User: The target is a TIGR03618 family F420-dependent PPOX class oxidoreductase: MSIRLSREEAWEVLAAAHTGILTTLRADGMPIALPVWFVALDERVYVGTPARTKKVARVRRDPRVSFLVESGARWAELVGVHLTGRARVVDEPDLVARVVDALNEKYRAFRTPPEAMPEGTRRYYDVARAVLEIVPDERVLTWDNSRLGIED

The starting design is a 72-residue minibinder: SEEEENVEIFLDMLGKALRYIAGINLDKAQLRKLYEKAGVNPSDTYFEAALKVAEYIGGEYADEILEALLNF

Folding the sequences together gives this model.
Amino acid sequence: MSIRLSREEAWEVLAAAHTGILTTLRADGMPIALPVWFVALDERVYVGTPARTKKVARVRRDPRVSFLVESGARWAELVGVHLTGRARVVDEPDLVARVVDALNEKYRAFRTPPEAMPEGTRRYYDVARAVLEIVPDERVLTWDNSRLGIED
Amino acid sequence: SEEEENVEIFLDMLGKALRYIAGINLDKAQLRKLYEKAGVNPSDTYFEAALKVAEYIGGEYADEILEALLNF
């Protein structure tokens, strides 16, 4: 029996997950893993983030990334989708707008208008934002340990 | 409800941020206790909640955790 997910199941897991782990590379090759919110569209992963963050700078320098979604509190419950691929900063205005709309739908907190925010929070929102597009490699590593039928 | 779903989304990101940035591993019940001890009110926006939790955690990781909570 196999713990692997089909391609369709893997993208369903990605679509349902709230938080992914994006790994980007420093100039010296050191991987930096950070949690991000994301949307899955057309078998690609999109991340919205402030444009002046280190993760955006790392992607501009070196597009190689990995992206992980995992869940489960116990070994027998572990589910994961791990992809590797290349990321870029999206410049196309229509694609940016589509991704932002999808992010707002998935994470309604993005819809708080700046004028309704407490005064101390505006400096975190009054920044230029970027959209990263992650194009996965053909091979995607997946697991669902519940398929083994082994209790802890 | 939509309010409960938003809390779950917040706690999921908080748990990952604590794990991957600060090396702190909390289960769902512990995350809810942290949320409550930080003094998050039902009327708080997501961002007010993020600020309160980051301030409560404090320390060398507070700014990085806040950035993670707000960079979605």
């Amino acid at each position: 029996m196999s713990i692997r997910l089909s391609r369709e199941e893997a993208w369903e897991v990605l679509a349902a997950a709230h938080t992914g782990i994006l790994t980007t590379l420093r100039a010296d090759g050191m991987p930096i893993a950070l949690p991000v919110w994301f949307v899955a569209l057309d078998e690609r992963v999109y991340v919205g983030t402030p444009a002046r963050t280190k993760k955006v700078a790392r992607v501009r320098r070196d597009p190689r990334v990995s992206f992980l979604v995992e869940s489960g509190a116990r070994w027998a419950e572990l589910v994961g989708v791990h992809l590797t691929g290349r990321a870029r900063v999206v410049d196309e205005p229509d694609l940016v707008a589509r991704v932002v709309d999808a992010l707002n739908e998935k994470y309604r907190a993005f819809r708080t208008p700046p004028e309704a925010m407490p005064e101390g929070t505006r400096r975190y929102y009054d920044v230029a934002r970027a959209v990263l597009e992650i194009v996965p490699d053909e091979r995607v590593l997946t697991w669902d340990n519940s398929r083994l039928g082994i209790e802890d | 409800s939509e309010e409960e779903e938003n809390v779950e989304i917040f706690l999921d990101m908080l748990g990952k941020a604590l794990r991957y940035i600060a090396g702190i591993n909390l289960d769902k019940a512990q995350l809810r206790k942290l949320y409550e001890k930080a003094g998050v009110n039902p009327s708080d926006t997501y961002f007010e909640a993020a600020l309160k939790v980051a301030e409560y955690i404090g320390g060398e990781y507070a700014d990085e955790i806040l950035e993670a909570l707000l960079n979605f």

How does it sit on the target?

Model: The binder has four helices, and the modelling gives it no reliable placement on the target. All structures and shifts in binding here are computed predictions, unconfirmed by experiment. Each mutant is built on and compared with the parent, the best design so far.

User: What does Y20R do in helix 1?

Model: It is predicted to weaken binding. An aromatic ring gives way to a flexible, positive side chain, but neither design docks convincingly, so contacts cannot explain the loss.

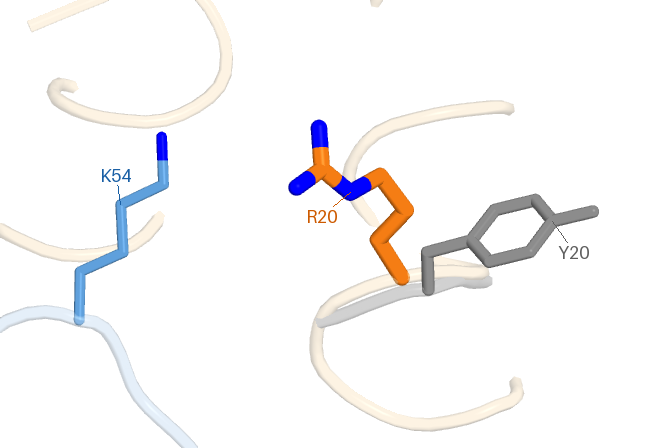
Y20R near target Lys54, with the old binder laid onto the new pose; the old side chain is gray, the new one orange and target residues blue. These views use one predicted model apiece and draw its polar contacts as dashes; the discussion ignores those that don't recur across predictions.

User: What about E2Y, I9V and K16F in helix 1, with L51N in helix 3?

Model: The predicted effect is negative. Two charged residues become aromatic, one hydrophobic side chain shrinks and another turns polar. The placement stays uncertain, and no single replacement can be blamed.

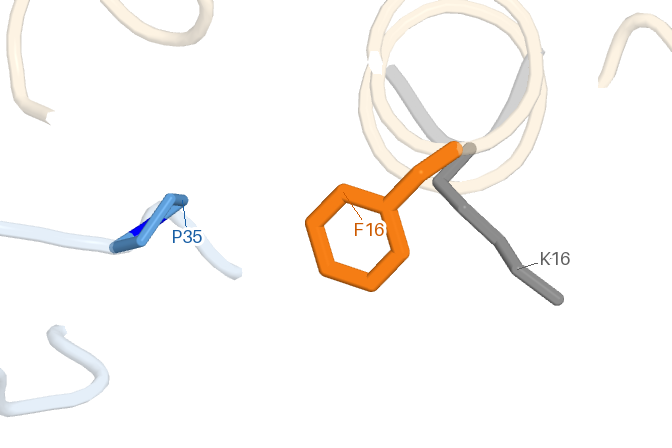
K16F near target Pro35, with the old binder laid onto the new pose.

User: And I9L with M13V?

Model: This mutant is predicted to bind more weakly. Both helix 1 positions remain hydrophobic while changing shape, but there is no dependable interface to interpret.

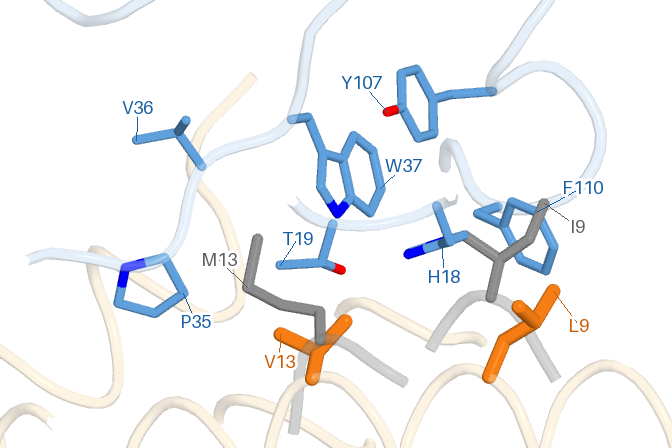
M13V and I9L among target residues including Thr19, Trp37 and Phe110.

User: How do D12S and I21V fare?

Model: They are expected to hurt. Helix 1 gives up a negative charge and some hydrophobic bulk, and its position on the target remains unresolved.

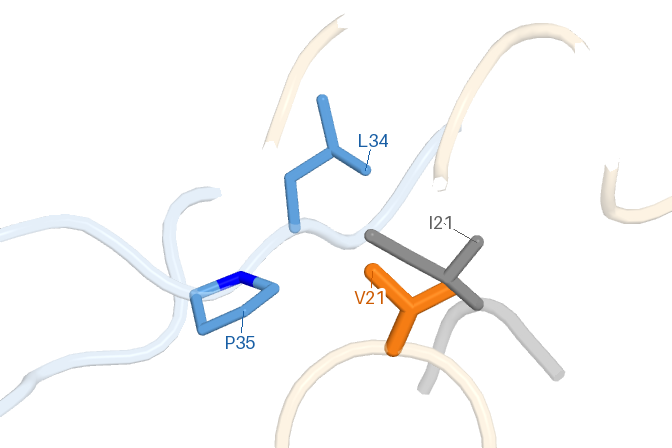
Binder replacement I21V beside target Leu34 and Pro35.

User: What happens with A68G and F72Y?

Model: They bring a predicted loss. Glycine may loosen helix 4, and tyrosine adds a hydroxyl to the terminal ring, but without a trustworthy pose the cause is unclear.

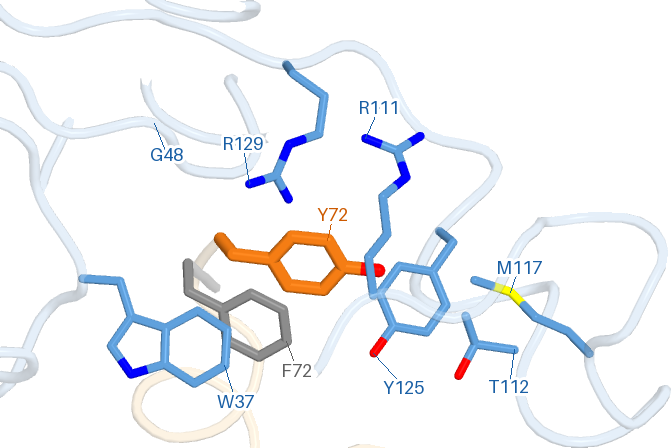
F72Y with target residues including Trp37, Tyr125 and Arg129.

User: And F47M with F72W?

Model: Predicted binding is about the same. Removing a ring from helix 3 and enlarging the terminal one leaves the docking unsettled. The starting design remains the parent.

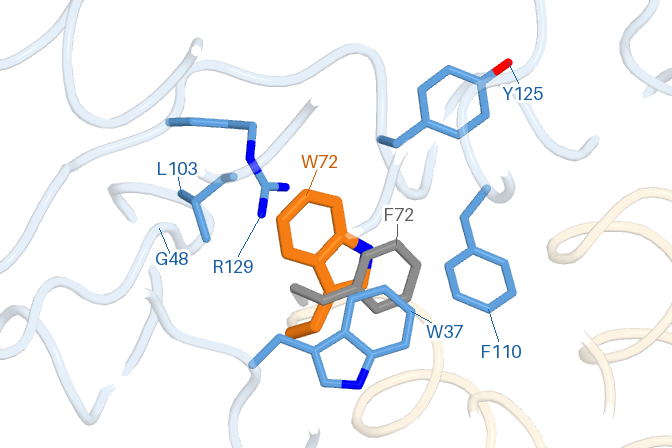
F72W with target residues including Trp37, Phe110 and Tyr125.

User: What about N6R, A29E, G58V and E67D?

Model: This mutant is predicted to bind far more tightly and becomes the parent. A well-defined pose appears, in which Arg6 of helix 1 lies against target Ala109 and Phe110 and hydrogen-bonds to the Ala109 backbone. Arginine plausibly reaches this target loop better than the shorter asparagine. The binder's Glu29 in helix 2, Val58 in a loop and Asp67 in helix 4 make no lasting target contact. Arg6 is the obvious candidate, but the gain belongs to all four together.

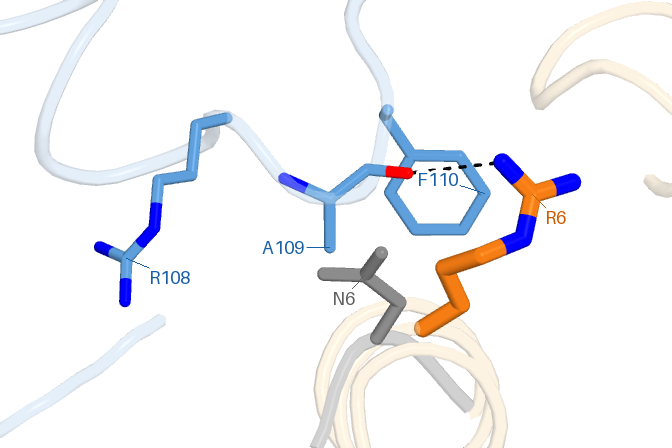
N6R beside target Arg108, Ala109 and Phe110.

User: What do E8G, F47H, E48L and L70D do?

Model: They cause a large predicted loss, and the pose becomes unreliable. In the parent, Phe47 of helix 3 nestles against target Thr121, Tyr124 and Tyr125, Glu48 meets target Pro118 and Thr121, and Leu70 of helix 4 rests on target Tyr124. Binder Glu8 only grazes target His18. Polar histidine and charged aspartate may suit the tyrosine patch poorly, though neither is tested alone.

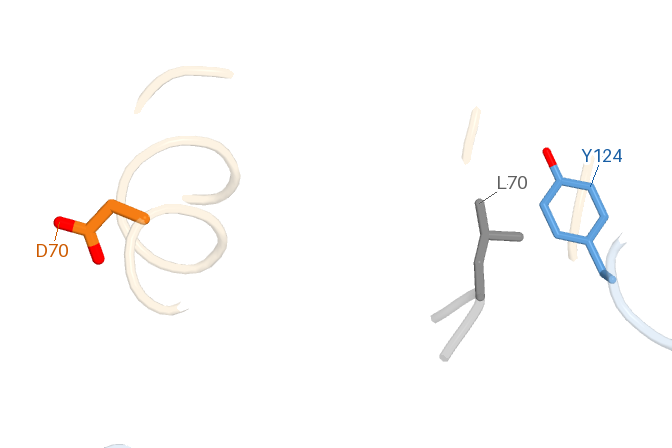
L70D near target Tyr124, with the mutant laid onto the parent's pose.

User: And F72L alone, at the binder's tail?

Model: It is predicted to weaken binding greatly. Phe72 sits against target Trp37, with a backbone hydrogen bond to target Thr49. Leu72 instead touches target Tyr124, and its backbone bonds to target Lys55. Other contacts shift too: binder Ile21 and Phe47 gain some, but Arg6 loses its hydrogen bond, Phe10 leaves target Phe110 and Tyr20 leaves target Leu68. The terminal ring may help align the whole binder.

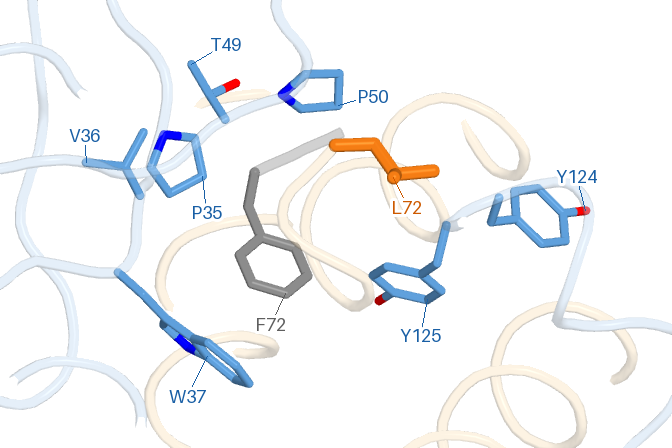
F72L with target residues including Trp37, Thr49 and Tyr124.

User: How about M13P, K16Y, R19N and T45M?

Model: The predicted effect is strongly negative, with no clear docking left. In the parent, Met13 covers target Thr19, Pro35, Val36 and Trp37, Lys16 and Arg19 form salt bridges with target Glu70, and loop residue Thr45 touches target Thr112 and Pro118. Proline probably distorts helix 1 just as both positive charges disappear, but their shares cannot be separated.

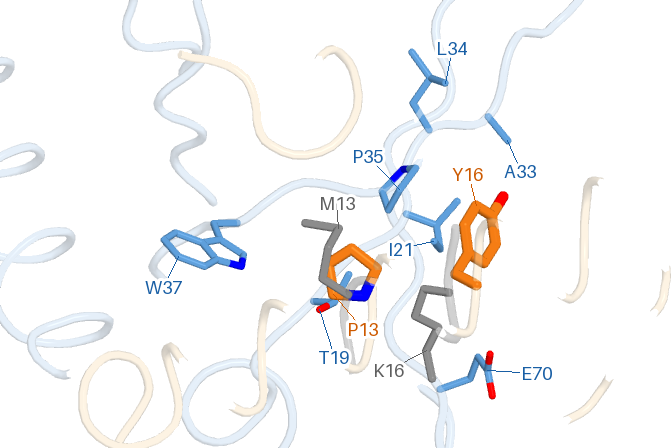
M13P and K16Y near target Thr19, Trp37 and Glu70, with the mutant laid onto the parent's pose.

User: What does N71Y do?

Model: It is expected to hurt badly. In the binder's tail, Asn71 touches target Thr53 and makes backbone hydrogen bonds to target Thr49 and Lys55. With tyrosine, the placement becomes uncertain. A bulky ring may keep the tail from lying close enough for those bonds.

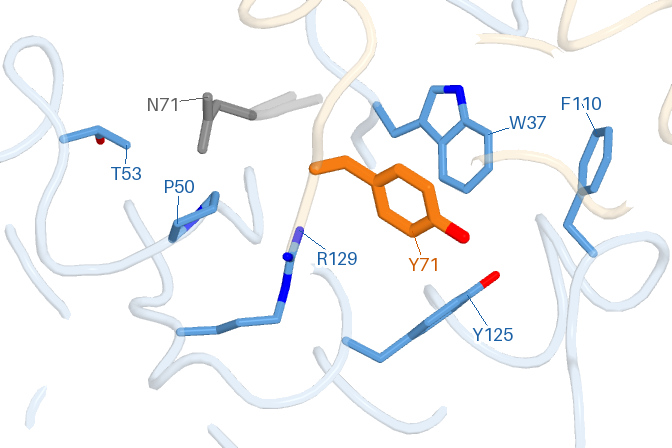
N71Y near target Trp37, Pro50 and Thr53, with the mutant laid onto the parent's pose.

User: And M13K with K16N?

Model: This mutant is predicted to bind far more weakly and has no settled pose. Lysine puts a charge where Met13 meets the largely nonpolar target stretch from Pro35 to Trp37. Asparagine cannot keep the salt bridge from Lys16 to target Glu70, and may be too short for its hydrogen bond to that residue's backbone. Either replacement could be responsible.

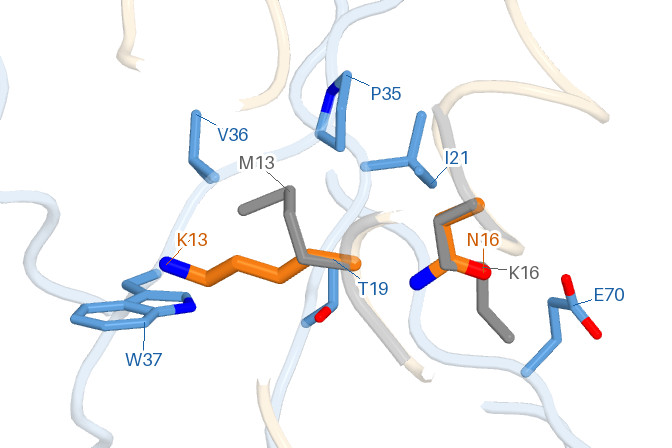
M13K and K16N near target Pro35, Trp37 and Glu70, with the mutant laid onto the parent's pose.

User: What about E55K in helix 3?

Model: It gives a predicted gain and is carried forward. Neither glutamate nor lysine here holds a contact with the target. Elsewhere, binder Ile21 now meets target Leu34, and binder Asn71 meets target Pro50. The charge reversal may act indirectly, by adjusting how the binder settles.

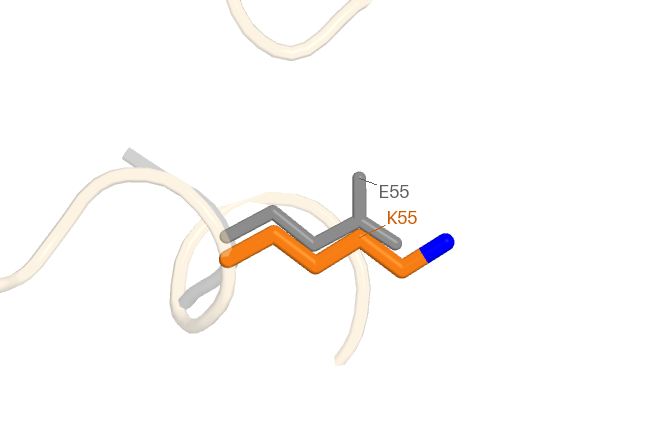
E55K on the binder, with no target residue close enough to draw.

User: How do E5F, M13L, T45Q and A68I fare?

Model: They are predicted to weaken binding sharply, leaving the docking in doubt. In the parent, Glu5 touches target Ala109, Thr45 lies against target Thr112 and Pro118, and both Met13 and Ala68 of helix 4 meet target Pro35. Three larger side chains and a branched one at position 13 might crowd these sites, though no single cause is isolated.

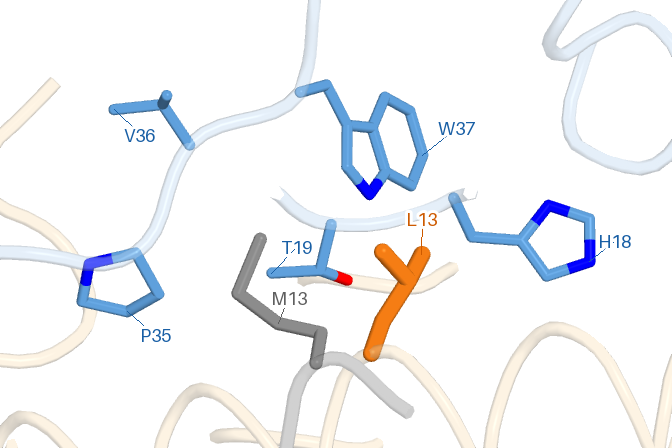
M13L near target Thr19, Pro35 and Trp37, with the mutant laid onto the parent's pose.

User: And I21A in the binder?

Model: The result is a large predicted loss. Ile21 in helix 1 leans on target Leu34, whereas alanine keeps no stable contact. Binder Thr45 also parts from target Pro118, and binder Phe47 from target Thr121. Hydrophobic bulk here seems to steady the wider interface, consistent with the earlier loss for the mutant containing I21V.

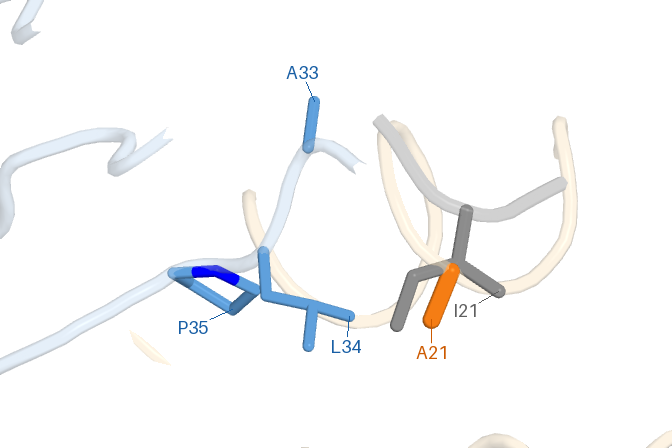
I21A beside target Ala33, Leu34 and Pro35.

User: What about R6V, R19N, D44F and F47M?

Model: Together they are expected to hurt greatly, and no reliable pose remains. They remove the Arg6 side chain that bonds to target Ala109, the Arg19 charge that pairs with target Glu70, and the Phe47 ring beside target Tyr124 and Tyr125. Binder Asp44, in a loop, only brushes target Phe110. Disturbing several patches at once probably explains the loss.

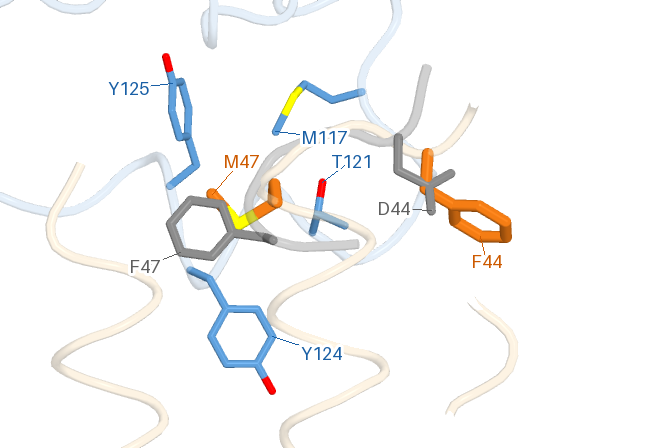
F47M and D44F, with target Met117, Thr121, Tyr124 and Tyr125.

User: What does E48Q do?

Model: Predicted binding is essentially unchanged, so the parent stays. Glu48 touches target Pro118 and Thr121, while the similarly sized glutamine keeps only Pro118, suggesting that the charge matters little. Binder Arg6 also loses its hydrogen bond to target Ala109, so that bond alone may not be decisive.

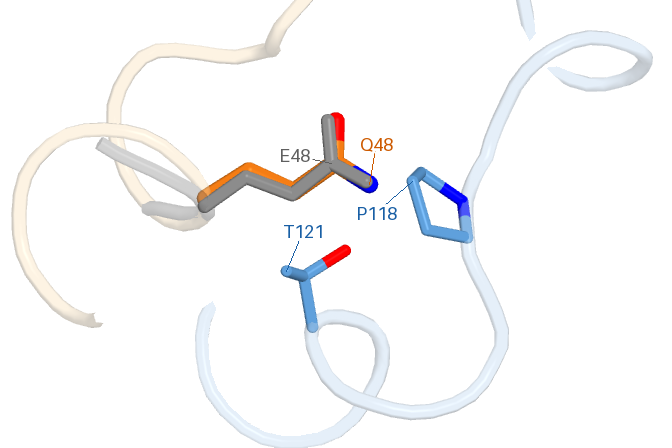
E48Q beside target Pro118 and Thr121.

User: And A62S with L66K in helix 4?

Model: They are predicted to strengthen binding, and this mutant becomes the parent. Both positions turn more polar, and neither engages the target steadily before or after. In the tail, Phe72 regains a backbone hydrogen bond to target Thr49, while Asn71 leaves target Pro50. A small repositioning of the tail is possible, but the contacts do not establish the cause.

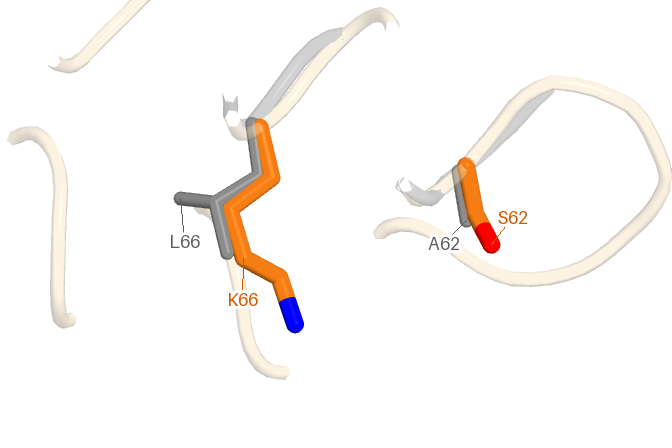
A62S and L66K, with no target residue close enough to draw.

User: What happens with R6N and D44E?

Model: This mutant is predicted to bind far more weakly. Asn6 still touches target Phe110 but loses arginine's contact and hydrogen bond with target Ala109, and Glu44 lacks aspartate's faint contact with target Phe110. Binder Glu2 and Glu5 also leave target Ala109, and Asp12 leaves target His18. This suggests that arginine holds the start of helix 1 in place, although D44E may contribute.

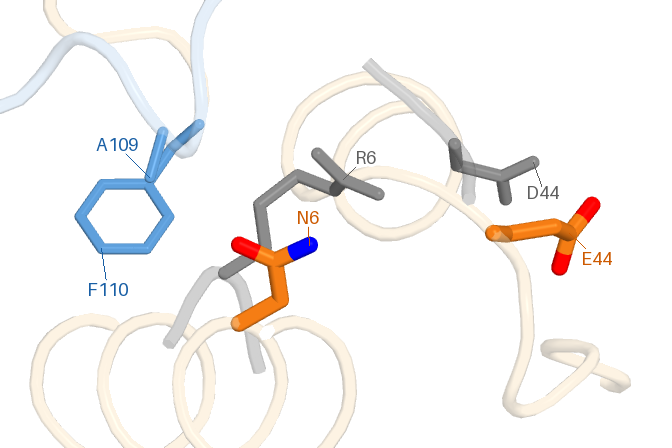
R6N and D44E, with target Ala109 and Phe110.

User: Which design is best overall?

Model: It carries N6R, A29E, E55K, G58V, A62S, L66K and E67D: SEEEERVEIFLDMLGKALRYIAGINLDKEQLRKLYEKAGVNPSDTYFEAALKVAKYIVGEYSDEIKDALLNF

It is predicted to bind far more tightly than the starting design, with a confidently modelled interface.

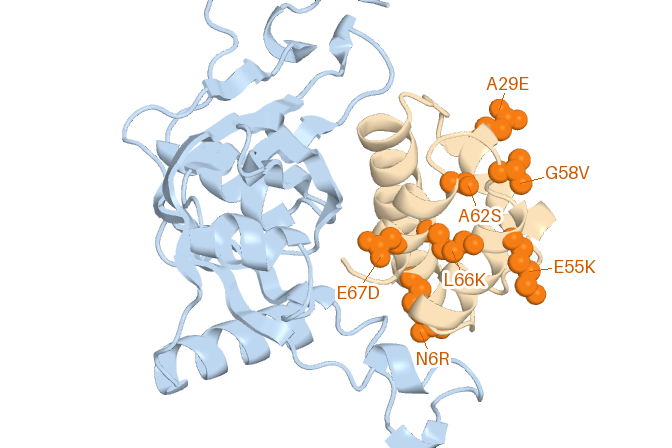
The final complex, with the target pale blue, the binder pale orange and side chains that differ from the start as orange spheres.

User: What does this target want from a binder?

Model: The predictions favor a helix 1 that combines hydrophobic packing with polar anchors. Binder Ile9, Phe10 and Met13, joined by Tyr46 from helix 3, cover the region around target Trp37 and Phe110, while Ile21 supplies bulk against target Leu34. The long Arg6 reaches the target's Ala109 loop, Asp12 hydrogen-bonds to target Thr19, and Lys16, Arg19 and Tyr20 offer positive charge or hydrogen bonds to target Glu70.

Elsewhere, they favor an aromatic Phe47 and nonpolar Leu51 and Leu70 around target Tyr124, compact residues at binder positions 45 and 68, and a tail with Asn71 and Phe72 that bonds through its backbone and sets a ring against target Trp37. Single replacements support positions 21, 71 and 72 most directly; the others rest on grouped replacements or modelled contacts.

The predictions argue against shrinking binder Ile21, putting a large ring at 71 or trading Phe72 for leucine and, less certainly, against shortening Arg6, replacing Met13 or removing the positive charges facing target Glu70. Away from the interface, lysine at binder position 55 and the Ser62 and Lys66 pair are expected to help.